Biochemist: The target is a bacterial SRPBCC family protein, with this sequence: MGYSALLERTVNKPRSEVFGALNDFGGIGRLVPQICKNVDLAGKGIGAKRTIELNPDSGLEGVVVERVEVAYDERVFSYSIIGENPLPVKDYTAVVELEDAGSGQCRVRYGSNWVPDGMDAGELKTMFETLYGQILDGIEAQ

The starting minibinder is: DDEELDEEIEEEAEKILEEMAEPGVSREEKERLSKRILILINYSGNEELVEKYKKRIAKVLKKKQ

Computed backbone of the complex, before any changes:
Amino acid sequence: MGYSALLERTVNKPRSEVFGALNDFGGIGRLVPQICKNVDLAGKGIGAKRTIELNPDSGLEGVVVERVEVAYDERVFSYSIIGENPLPVKDYTAVVELEDAGSGQCRVRYGSNWVPDGMDAGELKTMFETLYGQILDGIEAQ
Amino acid sequence: DDEELDEEIEEEAEKILEEMAEPGVSREEKERLSKRILILINYSGNEELVEKYKKRIAKVLKKKQ
């Protein structure tokens, strides 16, 4: 499996709703307002870009631009960080895999690959997996 | 089950590869499409497919100077 960070969890929402929340790319600020001060969306679907102004209360400052790479059949959603970014990583790509889990639930594998840049890989792994848990909590709260 | 998923993903990857090879597609767009192919193929978990599409992508990217 080769992911740099991976959170696997069952979410109490149908797969279509979980995918829809991820695919509403500009809506990330509603899912994790503690991390996003502002989010601007440019474009629609694959190739859409979200510009995230990070919330300083998160402990990180600056702007991250992300682009949708894949949105496949409500089963795979993927995005990358593009351009310069303030996070201590390079070559960041997230791949989120969704599967029906029965009873209106969705099994989620929220993975990412990246290269550490200025922070220990284990600390980064924990930071990203915590973030992914927060995103999934936000989706369930909707 | 898994074979059916592999076939579906390969069909999608092939469509993207055909788009990549169309006349007038910029290098930047080809690179973006190749990334999409690899994300999908890696999702299949089939290493033979991964190697197959890595080679085919390289051929398309190399081919038009």
């Amino acid at each position: 499996m080769g992911y740099s960070a991976l959170l696997e969890r069952t979410v109490n929402k149908p797969r279509s709703e979980v995918f829809g929340a991820l695919n509403d790319f500009g809506g990330i600020g509603r899912l994790v307002p503690q991390i996003c001060k502002n989010v601007d969306l440019a474009g629609k679907g694959i190739g859409a870009k979200r510009t995230i102004e990070l919330n300083p209360d998160s402990g990180l400052e600056g702007v991250v631009v992300e682009r949708v790479e894949v949105a496949y059949d409500e089963r795979v959603f993927s995005y990358s960080i593009i351009g310069e970014n303030p996070l201590p990583v390079k070559d960041y790509t997230a791949v989120v895999e969704l599967e029906d889990a029965g009873s209106g639930q969705c099994r989620v594998r929220y993975g990412s690959n990246w290269v550490p840049d200025g922070m220990d890989a284990g600390e980064l792994k924990t930071m990203f997996e915590t973030l992914y848990g927060q995103i999934l909590d936000g989706i369930e709260a909707q | 089950d898994d074979e059916e998923l592999d076939e579906e993903i390969e069909e999608e990857a092939e469509k993207i590869l055909e788009e990549m090879a169309e006349p007038g597609v910029s290098r930047e767009e080809k690179e973006r499409l190749s990334k999409r192919i690899l994300i999908l193929i890696n999702y299949s978990g089939n290493e033979e497919l991964v190697e197959k599409y890595k080679k085919r992508i390289a051929k398309v990217l190399k081919k038009k100077q």

Structural biologist: Every complex here is a computed model, and every binding outcome is a prediction rather than a measurement.

Biochemist: Take E8V, R32W, R36Y and L40F together. Binder Glu8 forms a salt bridge with target Arg75, Arg32 lies against target Arg67, Arg36 touches target Ile46 and Val70, and Leu40 touches target Val70 and Tyr72. Is the prediction stronger binding, weaker binding or no change?

Structural biologist: Much weaker, with no reliable placement on the target. Losing a salt bridge while adding three aromatic rings may disrupt the fit, but the effects can't be separated.

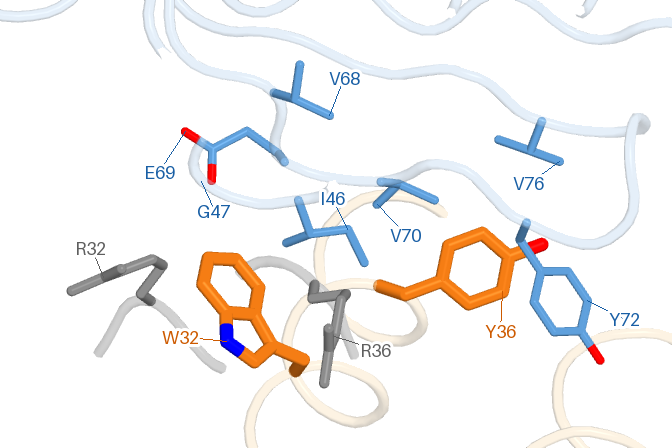
R36Y and R32W near target Ile46, Glu69 and Val70, with old side chains gray, new ones orange and target residues blue. Each close-up shows one of several predicted models, with close polar atoms joined by dashes; the discussion ignores those that don't recur across predictions.

Biochemist: Back on the starting design, do I9V, E18K, I41A and I57A reduce affinity? Only Ile9 has a steady contact, with target Tyr72.

Structural biologist: No, predicted affinity seems steady. Val9 loses Tyr72 and binder Leu40 loses target Val70, so those contacts look dispensable. The mutations aren't kept.

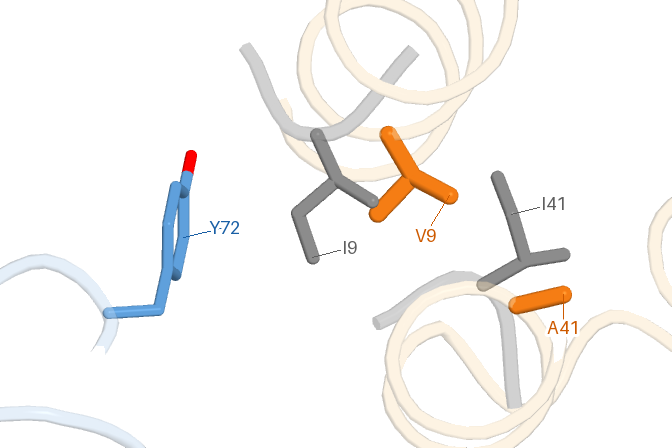
I9V and I41A, shown with target Tyr72.

Biochemist: Any penalty from L5Q, K35Y, I39M and Y43I? Leu5 grazes target Arg75. Lys35, though near target Arg67, pairs with target Glu69 and hydrogen-bonds to Ser80 and Thr93. Ile39 sits on the target's Val70, Ser78 and Val95, and Tyr43 on its Val76 and Glu97.

Structural biologist: Yes, a large predicted penalty, and the pose becomes uncertain. Tyrosine can't replace lysine's positive charge, though any of these changes could contribute.

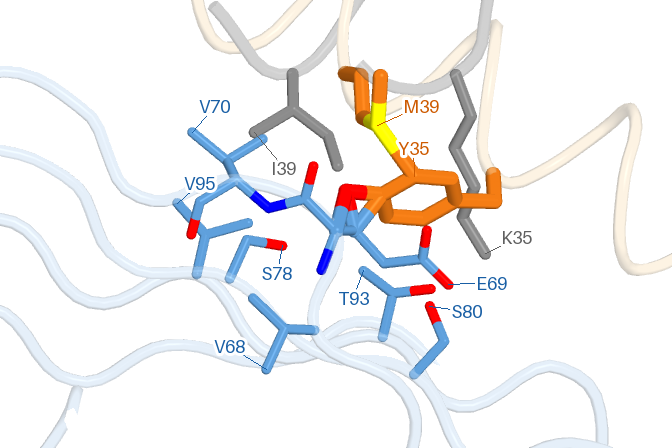
K35Y and I39M near target Glu69, Ser80, Thr93 and Val95.

Biochemist: Is binding impaired by E8W, E12N, R36M and L40R? Glu12 rests against target Tyr72, and the others hold target Arg75, Ile46, Val70 and Tyr72.

Structural biologist: Yes, severely, in the prediction, and no dependable complex emerges. Possible causes include losing Glu8's salt bridge and putting a charge where Leu40 covers a hydrophobic patch.

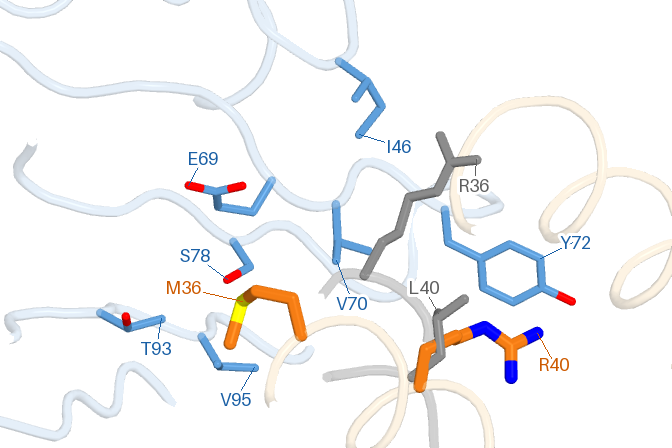
R36M and L40R near target Ile46, Val70 and Tyr72.

Biochemist: Gain, loss or no change from E8I alone, replacing the partner of target Arg75?

Structural biologist: A predicted loss, with the binder's position left unclear. Isoleucine can't pair with arginine, so the salt bridge probably helps anchor the binder's first helix.

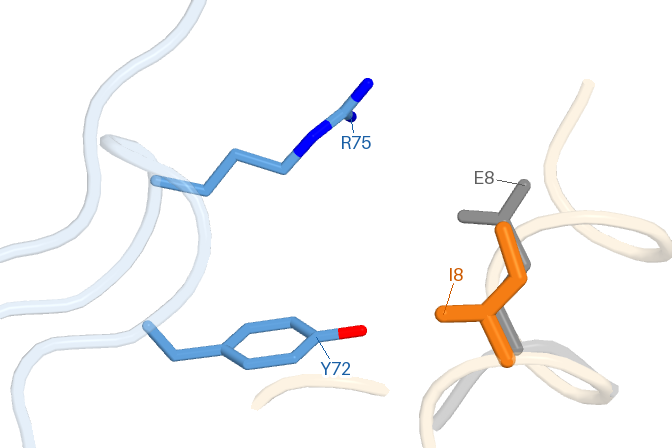
E8I beside target Tyr72 and Arg75.

Biochemist: How would you class L5F, I9F, K35R and I39V: stronger, weaker or unchanged? Leu5 and Ile9 border target Arg75 and Tyr72, Lys35 bonds to target Glu69, Ser80 and Thr93, and Ile39 covers target Val70, Ser78 and Val95.

Structural biologist: Predicted binding is far weaker, without a trustworthy pose. Arginine keeps the charge but changes the geometry, valine fills less space, and the phenylalanines add bulk. Any could matter.

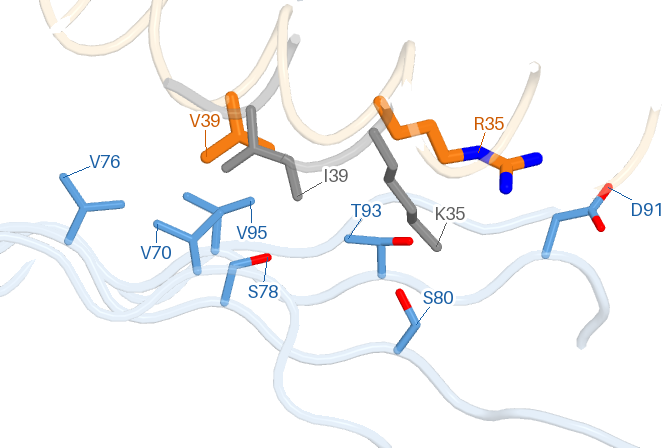
I39V and K35R near target Val70, Ser80, Thr93 and Val95.

Biochemist: Do E8Y, K35Y, I39L and L40V lower affinity? The old residues supply the salt bridges to target Arg75 and Glu69, and the packing around target Val70.

Structural biologist: Yes, predicted affinity falls sharply, and the binder has no settled position. Removing both salt bridges could be enough, so this says little about the conservative changes at 39 and 40.

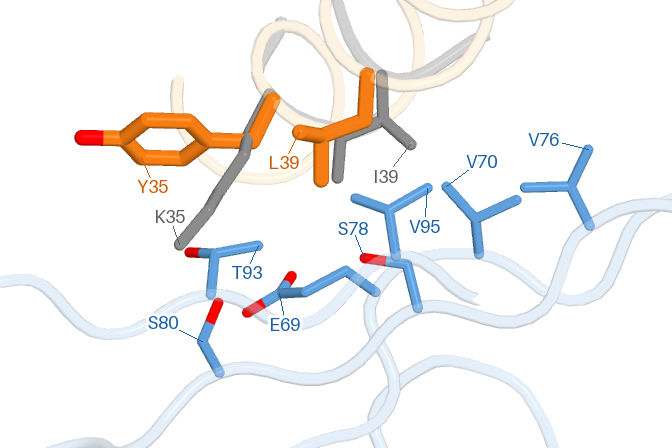
I39L and K35Y, overlaid on the earlier design's pose, near target Glu69, Val70 and Val95.

Biochemist: Is there a cost to Y43R alone? Tyr43 lies against target Val76 and Glu97.

Structural biologist: Yes, a large predicted cost, with no convincing docking. Arginine might seem a good partner for Glu97, but the ring's broad contact over Val76 is probably worth more.

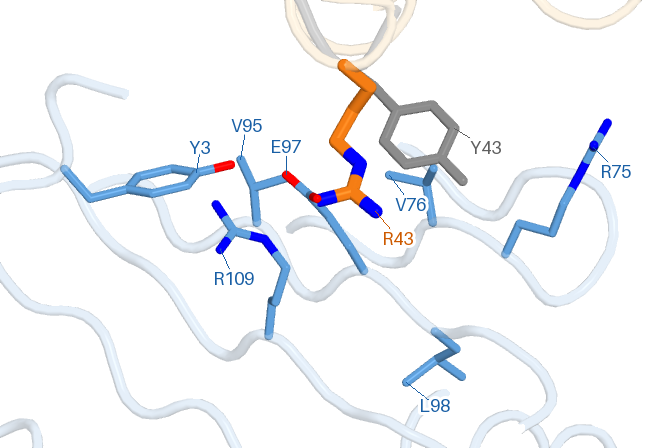
Y43R, overlaid on the earlier design's pose, near target Val76 and Glu97.

Biochemist: Do E8Q, R32Y, K35L and I39V impair binding? In order, the old residues meet target Arg75, Arg67, Glu69 and the patch around Val95.

Structural biologist: Yes, predicted binding is heavily impaired and the arrangement is uncertain. Both salt bridges again lose their binder charge, which could mask whatever Tyr32 does.

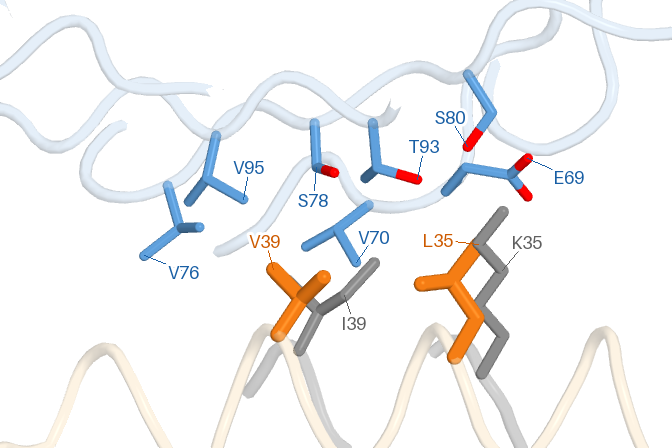
I39V and K35L near target Glu69, Val70, Thr93 and Val95.

Biochemist: Gain, loss or no change from I9V by itself, shortening a side chain that touches target Tyr72?

Structural biologist: Essentially no predicted change. Val9 only brushes Tyr72, suggesting this contact is peripheral. The starting design remains the best so far.

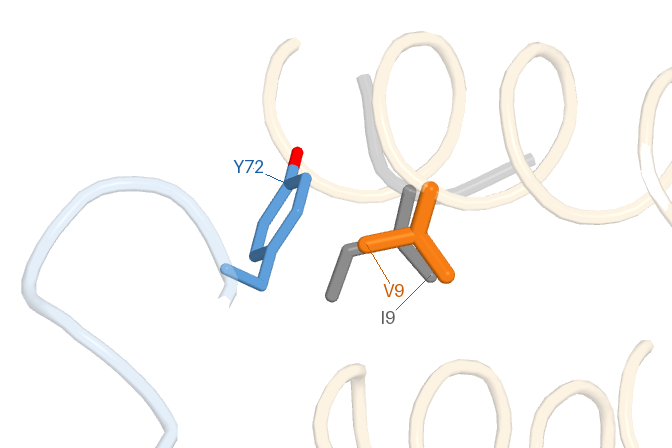
I9V beside target Tyr72.

Biochemist: Stronger, weaker or unchanged with I9V, E18K, R32F and I41A? Ile9 touches target Tyr72, Arg32 sits against the like-charged target Arg67, and the other two have no steady contact.

Structural biologist: Stronger in the prediction, and all four carry forward. Phe32 nestles against target Ile46, Gly47, Arg67 and Glu69, while Val9 loses Tyr72 and binder Leu40 loses Val70. Trading charge repulsion for ring packing is a plausible reason, since the other three were neutral alongside I57A, but R32F isn't tested alone. The earlier variants with rings at 32 also lacked salt bridges, which may explain their different fate.

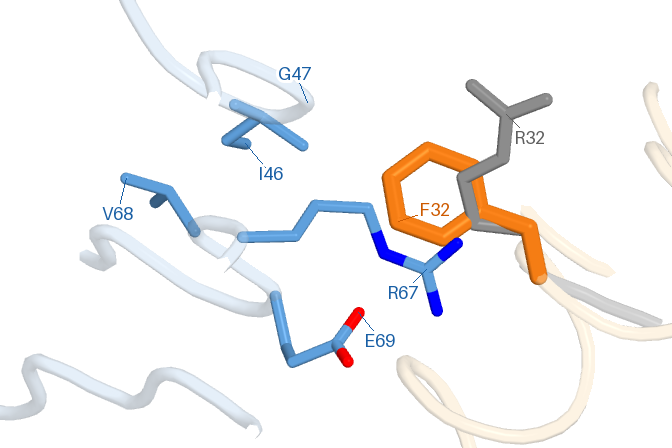
R32F among target Ile46, Gly47, Arg67 and Glu69.

Biochemist: On that new background, do F32I, I39K, L40M and Y43F reduce affinity? Phe32 has those contacts, Ile39 touches target Glu69, Val70, Ser78 and Val95, Leu40 meets target Tyr72, and Tyr43 meets target Val76 and Glu97.

Structural biologist: Yes, predicted affinity drops steeply, leaving no credible pose. A lysine between the target's valines is one suspect, though the other changes may contribute.

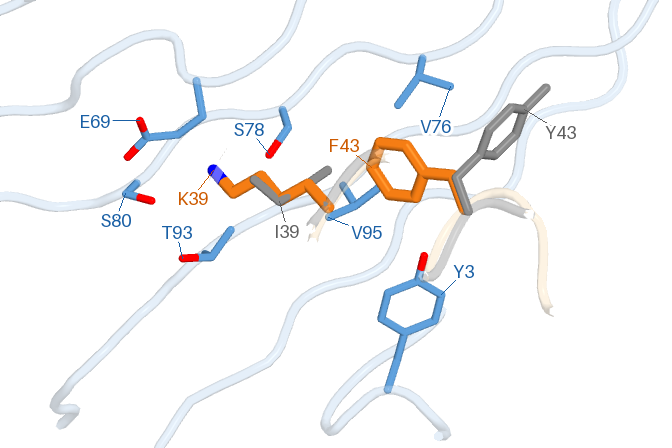
Y43F and I39K, overlaid on the earlier design's pose, near target Val76, Ser78 and Val95.

Biochemist: Any penalty from F32E, K35H, R36W and Y43Q? Phe32, Lys35 and Arg36 all touch target Glu69, with Arg36 hydrogen-bonding to its backbone, and Tyr43 covers target Val76.

Structural biologist: Yes, a heavy predicted penalty, and the binder can't be placed reliably. Adding an acid near Glu69 while removing two positive neighbors is probably unfavorable, and Tyr43's ring goes too.

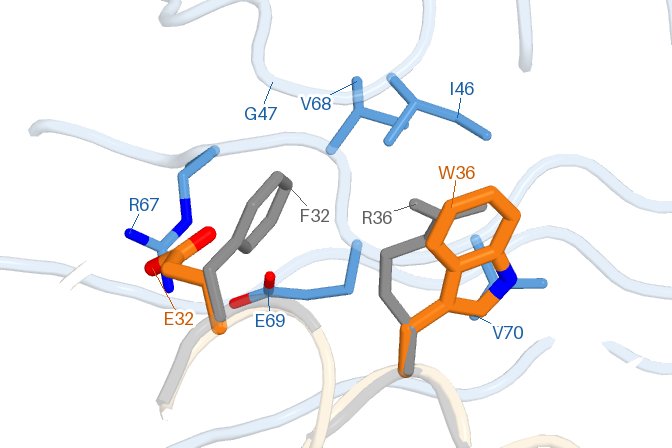
R36W and F32E, overlaid on the earlier design's pose, near target Ile46, Arg67 and Glu69.

Biochemist: Is binding impaired by K30A? Lys30, in the binder's second helix, has no steady target contact.

Structural biologist: Yes, it's predicted to be impaired, so Lys30 stays. Ala30 makes no steady contact either, and the interface offers no explanation.

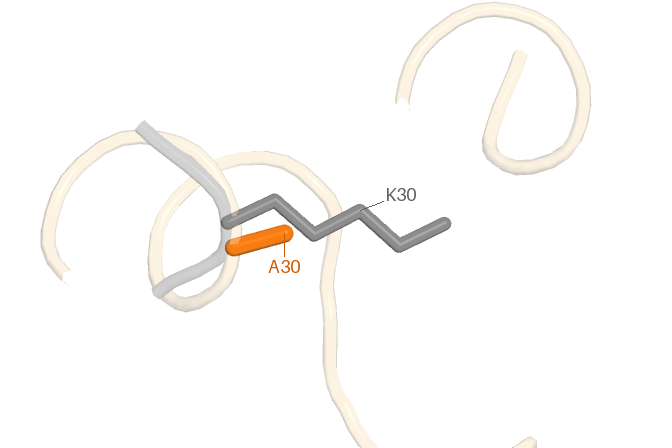
K30A, with no target residue close enough to draw.

Biochemist: Gain, loss or no change from L33H? Leu33, on the same helix, also lacks a steady target contact.

Structural biologist: A predicted gain, making this the best design so far. His33 doesn't engage the target, but binder Leu40 regains target Val70 as binder Arg36 loses it. The helix may settle differently, though the contacts don't establish a cause.

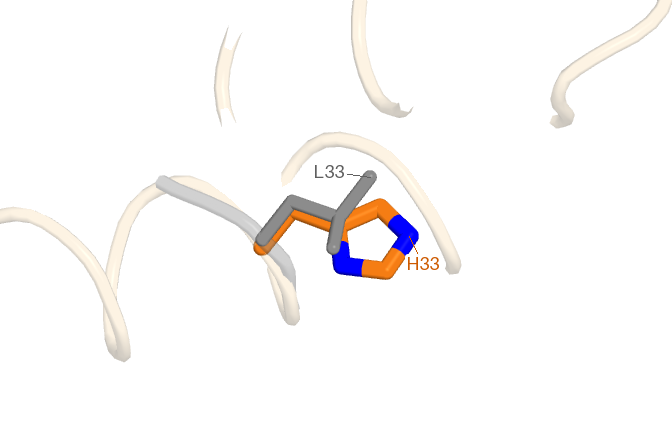
L33H, with no target residue close enough to draw.

Biochemist: With His33 in place, are D1S, E29D, S34A and L38M stronger, weaker or unchanged? Asp1 is at the binder's N-terminus, the rest are in its second helix, and none steadily touches the target.

Structural biologist: Predicted binding is stronger, and all four are kept. The new residues make no steady contacts either. Alanine favors helices more than serine does, which might help, but no single mutation can take the credit.

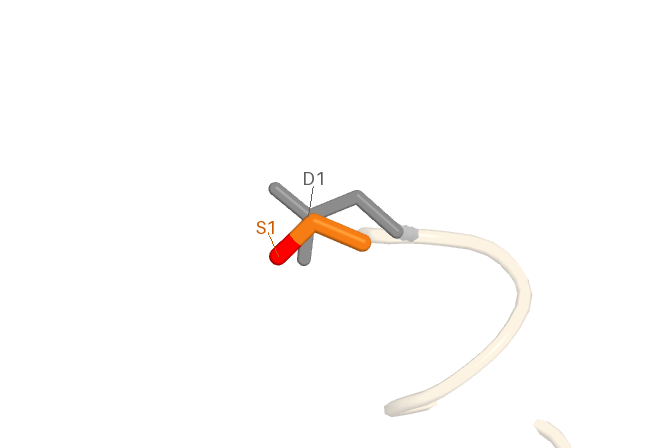
D1S, with no target residue close enough to draw.

Biochemist: Which design is best overall?

Structural biologist: That one, carrying D1S, I9V, E18K, E29D, R32F, L33H, S34A, L38M and I41A. It has a confidently modelled interface and far better predicted binding than the start. Its sequence is: SDEELDEEVEEEAEKILKEMAEPGVSREDKEFHAKRIMILANYSGNEELVEKYKKRIAKVLKKKQ

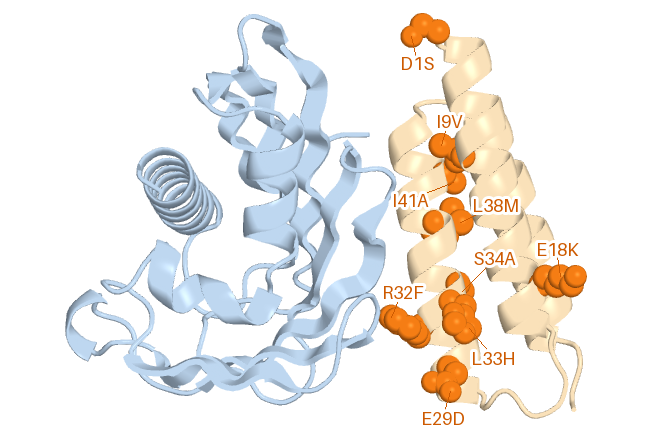
The final complex, with the target pale blue, the binder pale orange and side chains that differ from the start as orange spheres.

Biochemist: So what does this target want from a binder?

Structural biologist: The predictions favor a helix lying across its strands, with a second helix supporting it. On the binder, keep an acid at 8 for target Arg75, despite the nearby target Asp73, and tyrosine at 43 over target Val76 and Glu97. Single mutations support both choices.

The evidence for the other contacts comes from combined changes. It favors phenylalanine at 32 against target Ile46, Gly47 and Arg67, lysine at 35 for target Glu69, Ser80 and Thr93, and arginine at 36 for target Ile46 and the Glu69 backbone. Aliphatic Ile39 and Leu40 cover the target's Val70, Val95 and Tyr72, with binder Glu12 also touching Tyr72.

Avoid removing the salt bridges, putting charges on the hydrophobic patch, or changing several interface residues at once. Position 9 tolerates valine, but residues away from the interface still deserve care: the predictions favor lysine over alanine at 30, and histidine over leucine at 33.